Scientist: The target is a DUF3617 family protein from Alphaproteobacteria: MFGQLRPGTWGIRERGEDRARRVCLRSERDLVQLRHRGQSCRRIVIEDNASAATIQYSCGGSGYGRTSIRRESPDLVQLRTDGFDGGAPFSFEAEGRRVGDCR

The starting binder is a nanobody, numbered sequentially along its chain: QVQLQESGGGLVQAGGSLRLSCATSTHTKDLVFVAWFRQAPGKEREFVAVLDVDFDTPDYANSVKNRFTISRDNAKNTVYLQMNSLKPEDTAVYYCAAFHWVRDGNRYVLTINWGQGTQVTVSS

Predicted structure:
């Protein structure tokens, strides 16, 4: 799945929010670990095919998450992520859309 | 609300084993995650182990990996933490946690409920 996505700057818009947050997509981690960005976390692949992926990740003592991603095109994904950061749970759906090159 | 009650804590010598239990007020299969956290005196509560209920996959903090095992028994609505090769550094109050969906308007919010905790003390 992740080899089917165009690299560059992606806008990630959480469901119910007006603005997208920008992310430079350099690796799958940049879409998978949206609440634990920049951390080196251990990953477990549950599913990974041409159109979809489900990845679990563990950041040791700082948290755990699972992210499901469905690819609609090389420039468009739908994602859902559930987990916790310390003792704070998170869960959201988001749309990711490539908007340009990384700066 | 999910009610949680831990048991099985106590005093144990280093190198020993304990099994903690967490009885849940709802079916464990209806949860999102079940987890164990711990809190030593003067420290923040820290993650120990999690079981992703949908995929039945465990994961662990680096400090306890290969020594602790999380599991569940759905028939008993109980989550377990098997703790082997215990060290004095494992001394803490251990909390069971359940992550579940709560309806908030037209959406579901992931919510955590905590047990009361059980003391584990590992002597050298």
């Amino acid at each position: 799945m992740f080899g089917q996505l165009r690299p560059g700057t992606w806008g990630i818009r959480e469901r119910g929010e007006d603005r997208a947050r920008r992310v430079c997509l350099r690796s799958e981690r940049d879409l998978v670990q949206l609440r634990h960005r920049g951390q080196s976390c251990r990953r477990i692949v549950i599913e990974d095919n041409a159109s979809a992926a489900t990845i679990q990740y563990s950041c040791g003592g700082s948290g755990y998450g699972r992210t499901s991603i469905r690819r609609e095109s090389p420039d468009l994904v739908q994602l859902r992520t559930d987990g916790f950061d310390g003792g704070a749970p998170f869960s959201f759906e988001a749309e990711g859309r490539r908007v340009g090159d990384c700066r | 609300q999910v009610q949680l009650q831990e048991s099985g804590g106590g005093l144990v010598q280093a190198g020993g084993s304990l099994r903690l239990s967490c009885a849940t007020s709802t079916h464990t299969k209806d949860l999102v995650f079940v987890a164990w956290f711990r809190q030593a005196p003067g420290k923040e509560r820290e993650f120990v182990a999690v079981l992703d209920v949908d995929f039945d996959t465990p994961d662990y903090a680096n400090s306890v990996k290969n020594r602790f095992t999380i599991s569940r028994d759905n028939a008993k609505n109980t989550v377990y933490l098997q703790m082997n090769s215990l060290k004095p550094e494992d001394t803490a109050v251990y909390y069971c946690a359940a992550f579940h969906w709560v309806r908030d308007g037209n959406r579901y919010v992931l919510t955590i409920n905590w047990g009361q905790g059980t003391q584990v003390t590992v002597s050298s």

Colleague: All structures and binding effects here are predicted from computer models, not measured.

Scientist: Does F33W, in the binder's CDR1, hurt binding?

Colleague: Yes, it is predicted to hurt. F33 rests against the target's Y64, R66, D82, G83 and F84. Tryptophan keeps all but R66, while binder D52 loses its hydrogen bonds to target Q56 and Y64. The larger ring may disturb that neighbouring polar network. The starting design remains the template, the best so far, on which each step builds.

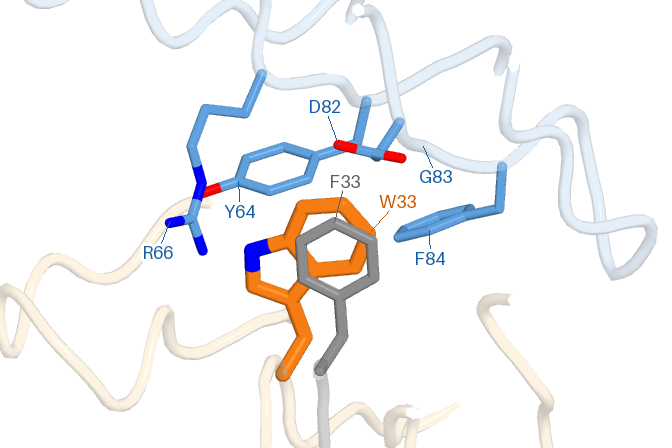
F33W is shown with target Y64, R66, D82, G83 and F84, with the old side chain gray, the new one orange and target residues blue. Throughout, dashed lines are the polar contacts of just the one model drawn; some don't hold up in repeat predictions, and the text doesn't count them.

Scientist: How does Y108R, in CDR3, compare with the template?

Colleague: It probably outperforms it, and is carried forward. The tyrosine has no lasting contact with the target, and the arginine sits near target R80. Two positive charges would ordinarily repel, so the contacts don't explain the gain.

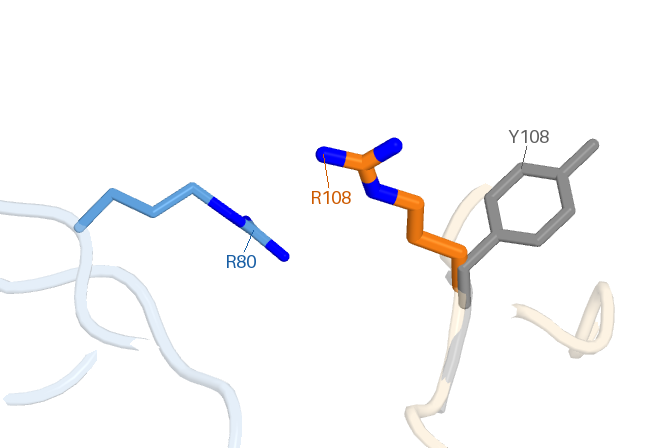
Y108R is shown with target R80.

Scientist: Is F99I/R108K harmful or helpful?

Colleague: Harmful, the prediction says, so neither change is kept. In CDR3, F99 touches target F84 and P89, whereas isoleucine reaches only F84. K108 makes no stable contact, and binder F33 and D54 stop packing against target R66. Losing the aromatic ring may matter, but the two changes aren't separated.

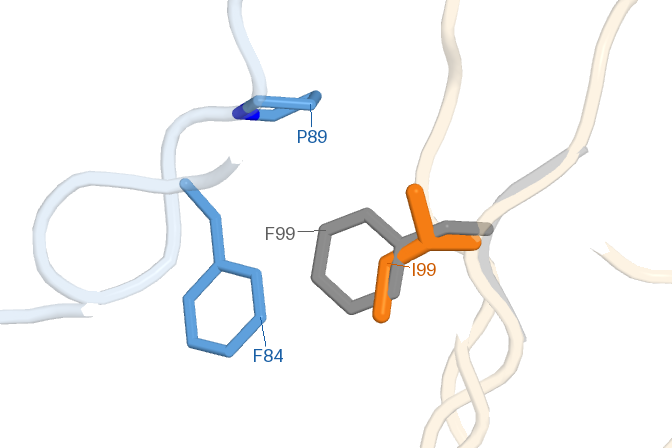
F99I is shown with target F84 and P89.

Scientist: Should D54Y/F55N/D59F/F99N be considered a gain-of-binding variant?

Colleague: No, predicted binding falls sharply, and the complex can't be modelled reliably. In the template's CDR2, D54 and D59 form salt bridges with target R66 and R42, and F55 lies against target I46 and T54. Removing both charges along with the rings at binder positions 55 and 99 plausibly strips away too much support.

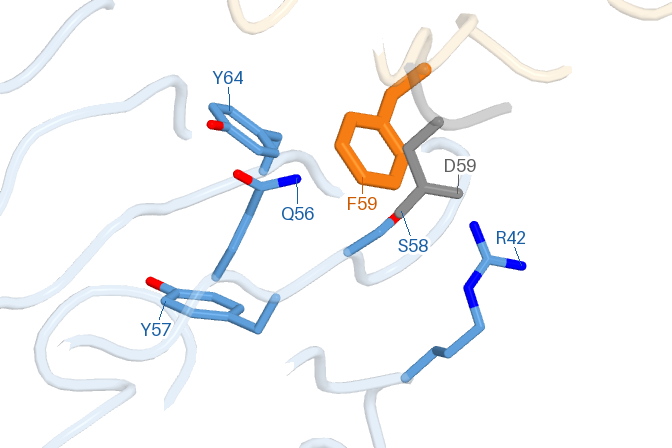
D59F is shown with target R42, Q56, S58 and Y64.

Scientist: Does V32K, in CDR1, hurt binding?

Colleague: Yes, badly, according to the prediction. Valine only grazes target R66, yet with lysine no dependable binding arrangement emerges. A positive charge near that arginine may be repelled, or the change may unsettle the loop carrying binder F33.

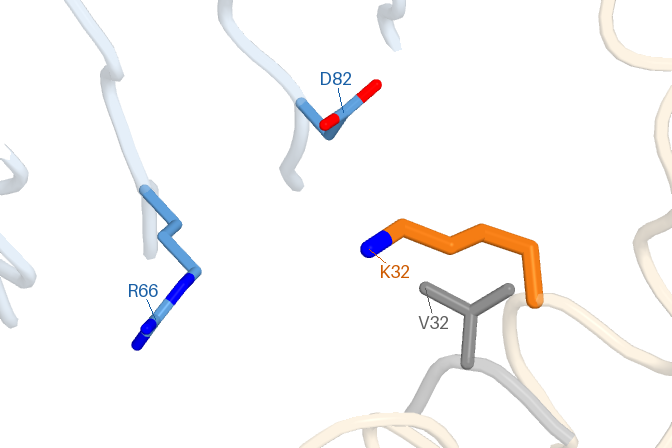
V32K is shown with target R66 and D82.

Scientist: Evaluate T57I/F99Y against the template.

Colleague: It probably matches the template, which stays as it is. Binder position 57 trades a hydrogen bond to target Q56 for packing against I46 and Q56. Y99 retains the contacts with target F84 and P89 and adds a hydrogen bond to the backbone of G87, but binder F33 and F37 lose some packing. The gains and losses may cancel.

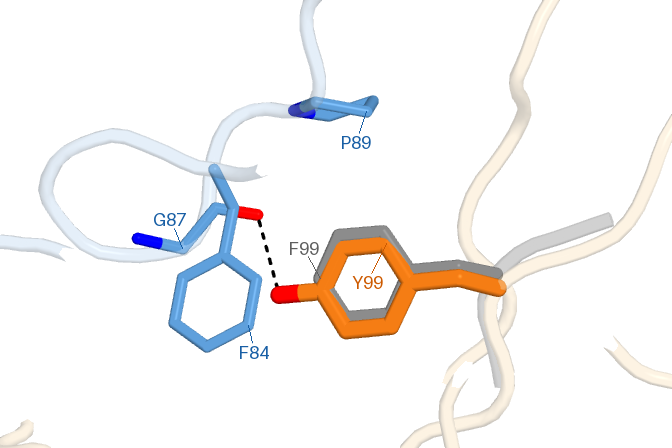
F99Y is shown with target F84, G87 and P89.

Scientist: Is R103Y/R107K, in CDR3, harmful or helpful?

Colleague: Helpful, by the prediction, and both changes join the template. Binder R107 lies near target R15, while lysine has no persistent contact, which may ease repulsion. Position 103 engages the target in neither form, and binder K65 gains packing against target R42. Neither change can take the credit alone.

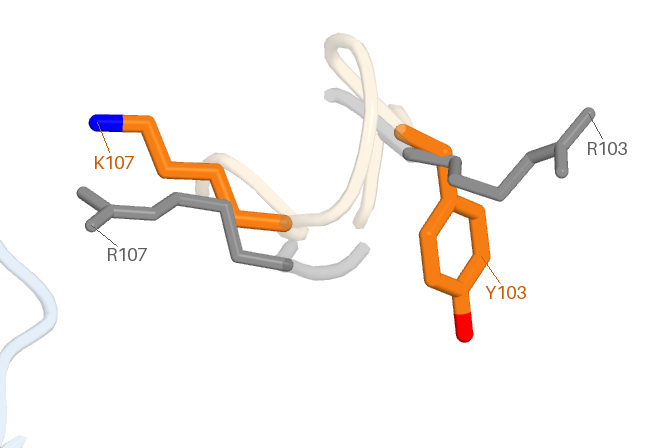
R103Y and R107K are shown, with no target residue near enough to draw.

Scientist: Does F33Y/A35F/T57A/D59N count as a gain in binding?

Colleague: No, a large loss is predicted. Y33 hydrogen-bonds to target D82, but its packing shrinks to Y64. Binder A35 just brushes target F84, whereas the bulky F35 leans on Y64. A57 gives up the hydrogen bond to target Q56, and N59 replaces the salt bridge to target R42 with a hydrogen bond. Both the aromatic centre and its polar surroundings seem to suffer.

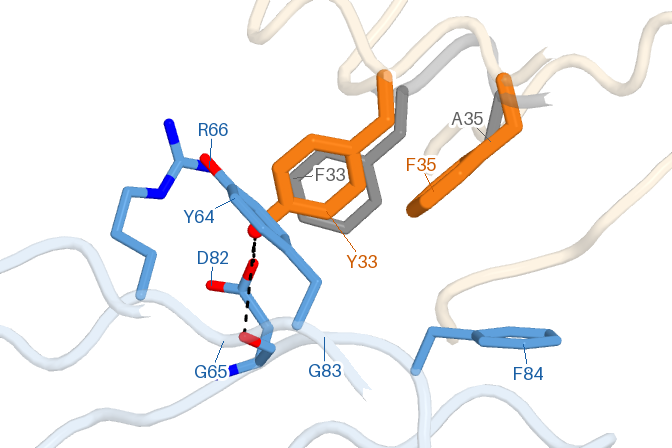
F33Y and A35F are shown with target Y64, R66, D82 and F84.

Scientist: Does L110F, in CDR3, hurt binding?

Colleague: Yes, it is expected to hurt a great deal. Leucine sits against target P89 and S91, and phenylalanine adds F90. However, binder W101 loses target D82 and picks up R80, binder F33 loses target F84, and binder K65 stops packing against target R42. The bigger side chain seems to win its extra contact by displacing others.

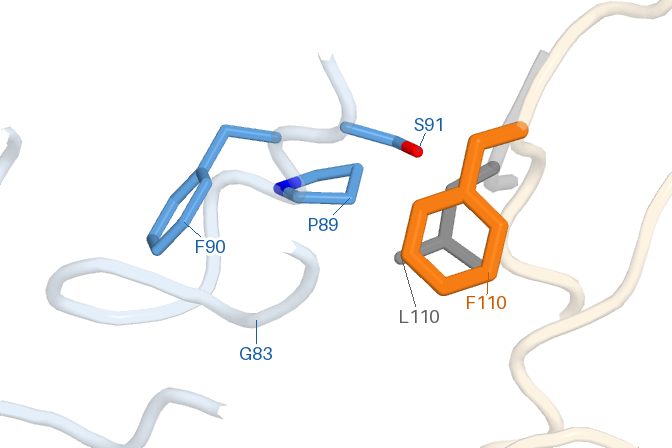
L110F is shown with target P89, F90 and S91.

Scientist: How does N106S fare against the template?

Colleague: It probably performs about the same, and isn't adopted. Neither asparagine nor serine holds a contact with the target at this CDR3 position, which fits an exchange of small polar residues having little effect.

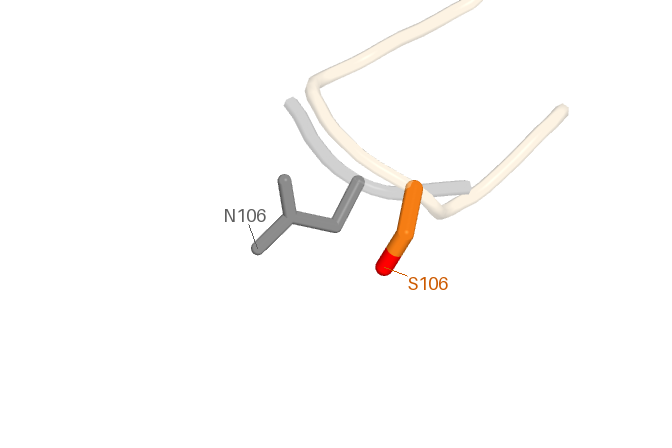
N106S is shown, with no target residue near enough to draw.

Scientist: Is F33I harmful or helpful?

Colleague: Very harmful, in the model. Isoleucine keeps target Y64 but loses R66, D82, G83 and F84. Binder D59 and L110 also lose packing, against target Y64 and P89 respectively. Being hydrophobic is apparently not enough here, as a short, branched side chain can't cover the surface that a flat ring does.

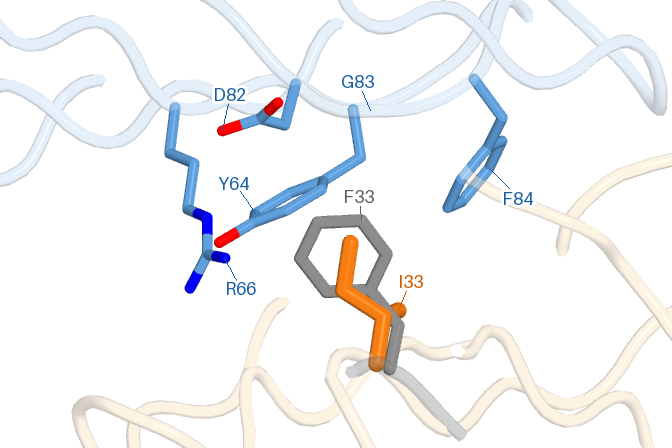
F33I is shown with target Y64, R66, D82, G83 and F84.

Scientist: Should R108K/I112D be considered a gain-of-binding variant?

Colleague: No, the predicted effect is neutral, so the template stands. Lysine stays near target R80, as arginine does, and aspartate touches target P89, as isoleucine does. That suggests position 112 in CDR3 doesn't need a large hydrophobic side chain.

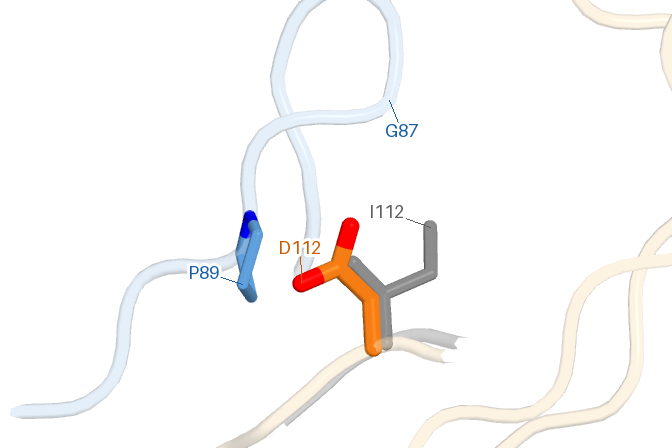
I112D is shown with target G87 and P89.

Scientist: Does F33G hurt binding?

Colleague: Yes, the predicted loss is severe, and the binder's placement becomes uncertain. Glycine removes the whole side chain that spans target Y64 to F84. That probably leaves a gap in the interface and may also loosen CDR1.

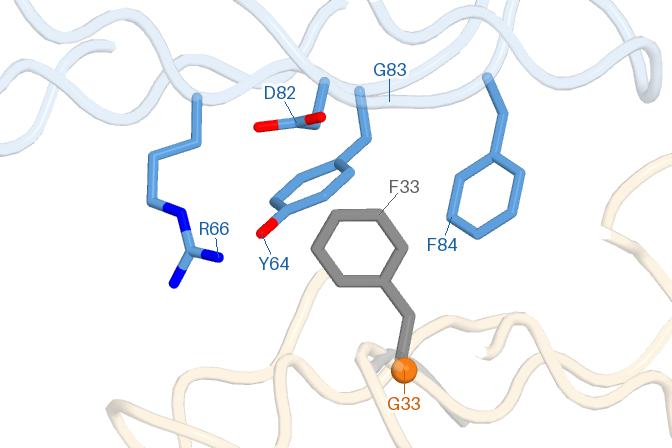
F33G is shown with target Y64, R66, D82, G83 and F84.

Scientist: Evaluate D54R/T57F/D59Y/R108Y against the template.

Colleague: It probably underperforms by a wide margin, and there is no trustworthy model of its contacts. It removes the acids that pair with target R66 and R42, putting a positive charge where D54 faces R66. It also removes the hydroxyl at binder position 57, whose hydrogen-bond partner is target Q56, and undoes Y108R. Any of these could contribute.

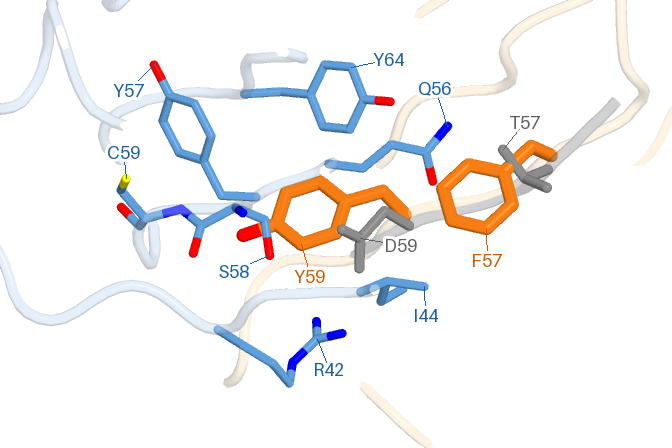
D59Y and T57F are laid onto the template's pose, with target R42, I44, Q56, S58 and Y64.

Scientist: Is D52L/D54G/F55Y/T57V, all in CDR2, harmful or helpful?

Colleague: Strongly harmful, as modelled. L52 touches target I46 and R66, but the aspartate's salt bridge to R66 and hydrogen bonds to Q56 and Y64 are gone. G54 loses the other bridge to target R66. Y55 keeps target I46 without T54, and V57 swaps the bond to target Q56 for contact with I44. Hydrophobic contacts seem a poor substitute for this polar network.

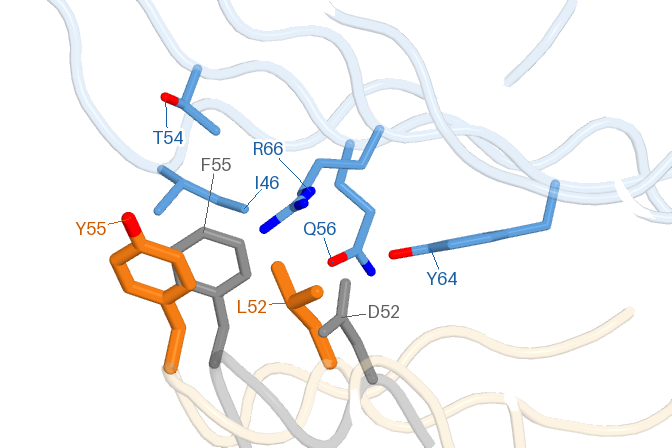
D52L and F55Y are shown with target I46, T54, Q56, Y64 and R66.

Scientist: Is V50E, in CDR2, a gain-of-binding variant?

Colleague: No, it is predicted to bind far worse, with no convincing fit to the target. Valine nestles against the rings of target Y64 and F84. Glutamate would probably bury a charge there, giving up its surrounding water with little in return.

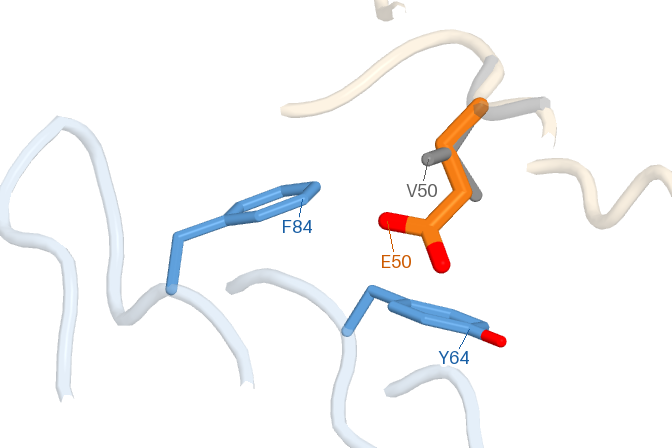
V50E is laid onto the template's pose, with target Y64 and F84.

Scientist: Does F33L hurt binding?

Colleague: Yes, predicted binding drops steeply. Leucine reaches target Y64 and F84 but misses R66, D82 and G83, and binder F37, D59 and W114 each lose a contact. Touching both target rings is apparently insufficient without phenylalanine's broad face.

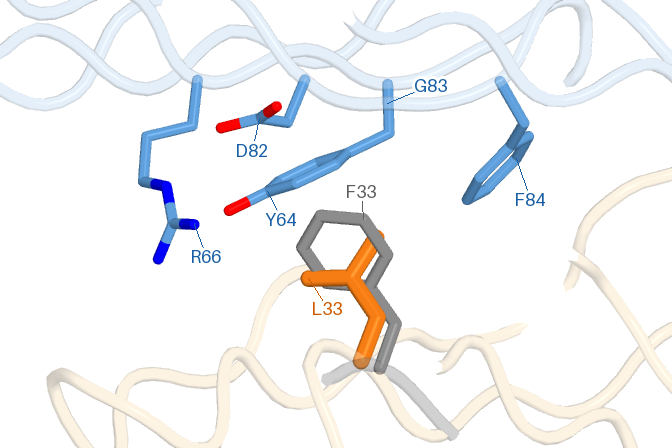
F33L is shown with target Y64, R66, D82, G83 and F84.

Scientist: How does D52E compare with the template?

Colleague: It probably falls far short. Glutamate keeps the salt bridge to target R66 but loses the hydrogen bonds to Q56 and Y64. Binder F33 also loses target F84, and binder D54 packs against R66 no longer. The charge is unchanged, so the extra methylene likely pushes the carboxylate out of position for serving all three partners.

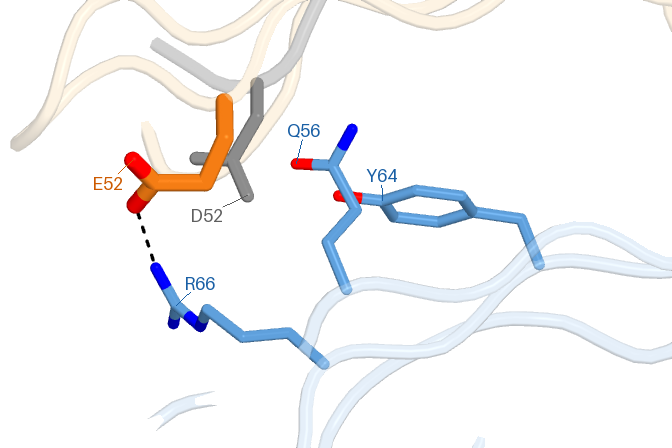
D52E is shown with target Q56, Y64 and R66.

Scientist: Is D54E/P58A/F99Y/I112A harmful or helpful?

Colleague: Helpful, the model suggests, and it becomes the template. E54 preserves the salt bridge to target R66, and A58 lightly touches target I44, where proline has no regular contact. Y99 keeps its packing and adds a hydrogen bond to the backbone of target G87, while A112 still meets target P89. Binder N62 gains a hydrogen bond to target R42, though binder F37 and D59 lose some packing. F99Y also appears in a neutral step, and no single change can be credited here.

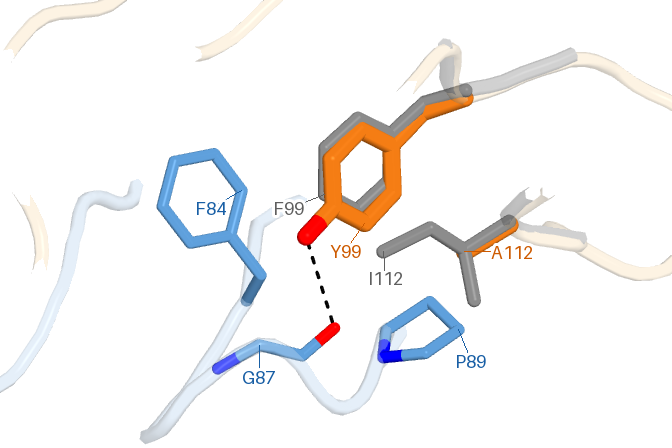
F99Y and I112A are shown with target F84, G87 and P89.

Scientist: Which design is best overall?

Colleague: The one carrying D54E/P58A/F99Y/R103Y/R107K/Y108R/I112A. Its interface is modelled with confidence, and it is predicted to bind far better than the starting design: QVQLQESGGGLVQAGGSLRLSCATSTHTKDLVFVAWFRQAPGKEREFVAVLDVEFDTADYANSVKNRFTISRDNAKNTVYLQMNSLKPEDTAVYYCAAYHWVYDGNKRVLTANWGQGTQVTVSS

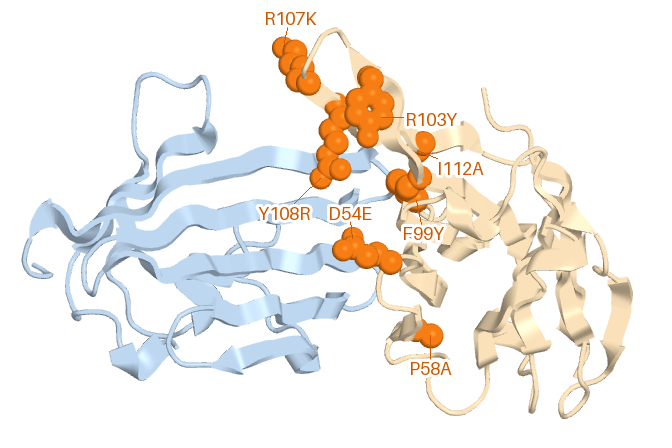
The whole final complex is shown with the target pale blue, the binder pale orange and side chains that differ from the start as orange spheres.

Scientist: What does this target want from a binder?

Colleague: The predictions favor a closely fitted hydrophobic surface over target Y64, F84 and P89, supplied by binder F33, V50, an aromatic residue at 99, L110, and framework F37 and F47. At 33, phenylalanine beats every replacement tried, larger or smaller. Next to this patch, they favor acidic binder residues facing the target's arginines: aspartate specifically at 52 and either aspartate or glutamate at 54 for R66, and aspartate at 59 for R42. The evidence for 54, 59 and 99 comes only from combined changes.

In CDR3, they prefer arginine to tyrosine at 108 and favor Y103 together with K107, for reasons the contacts leave largely open, while 106 and 112 appear tolerant. They argue against a positive charge at binder position 32, an acid at 50, extra bulk at 110, and trading the polar network of CDR2 for hydrophobic contacts.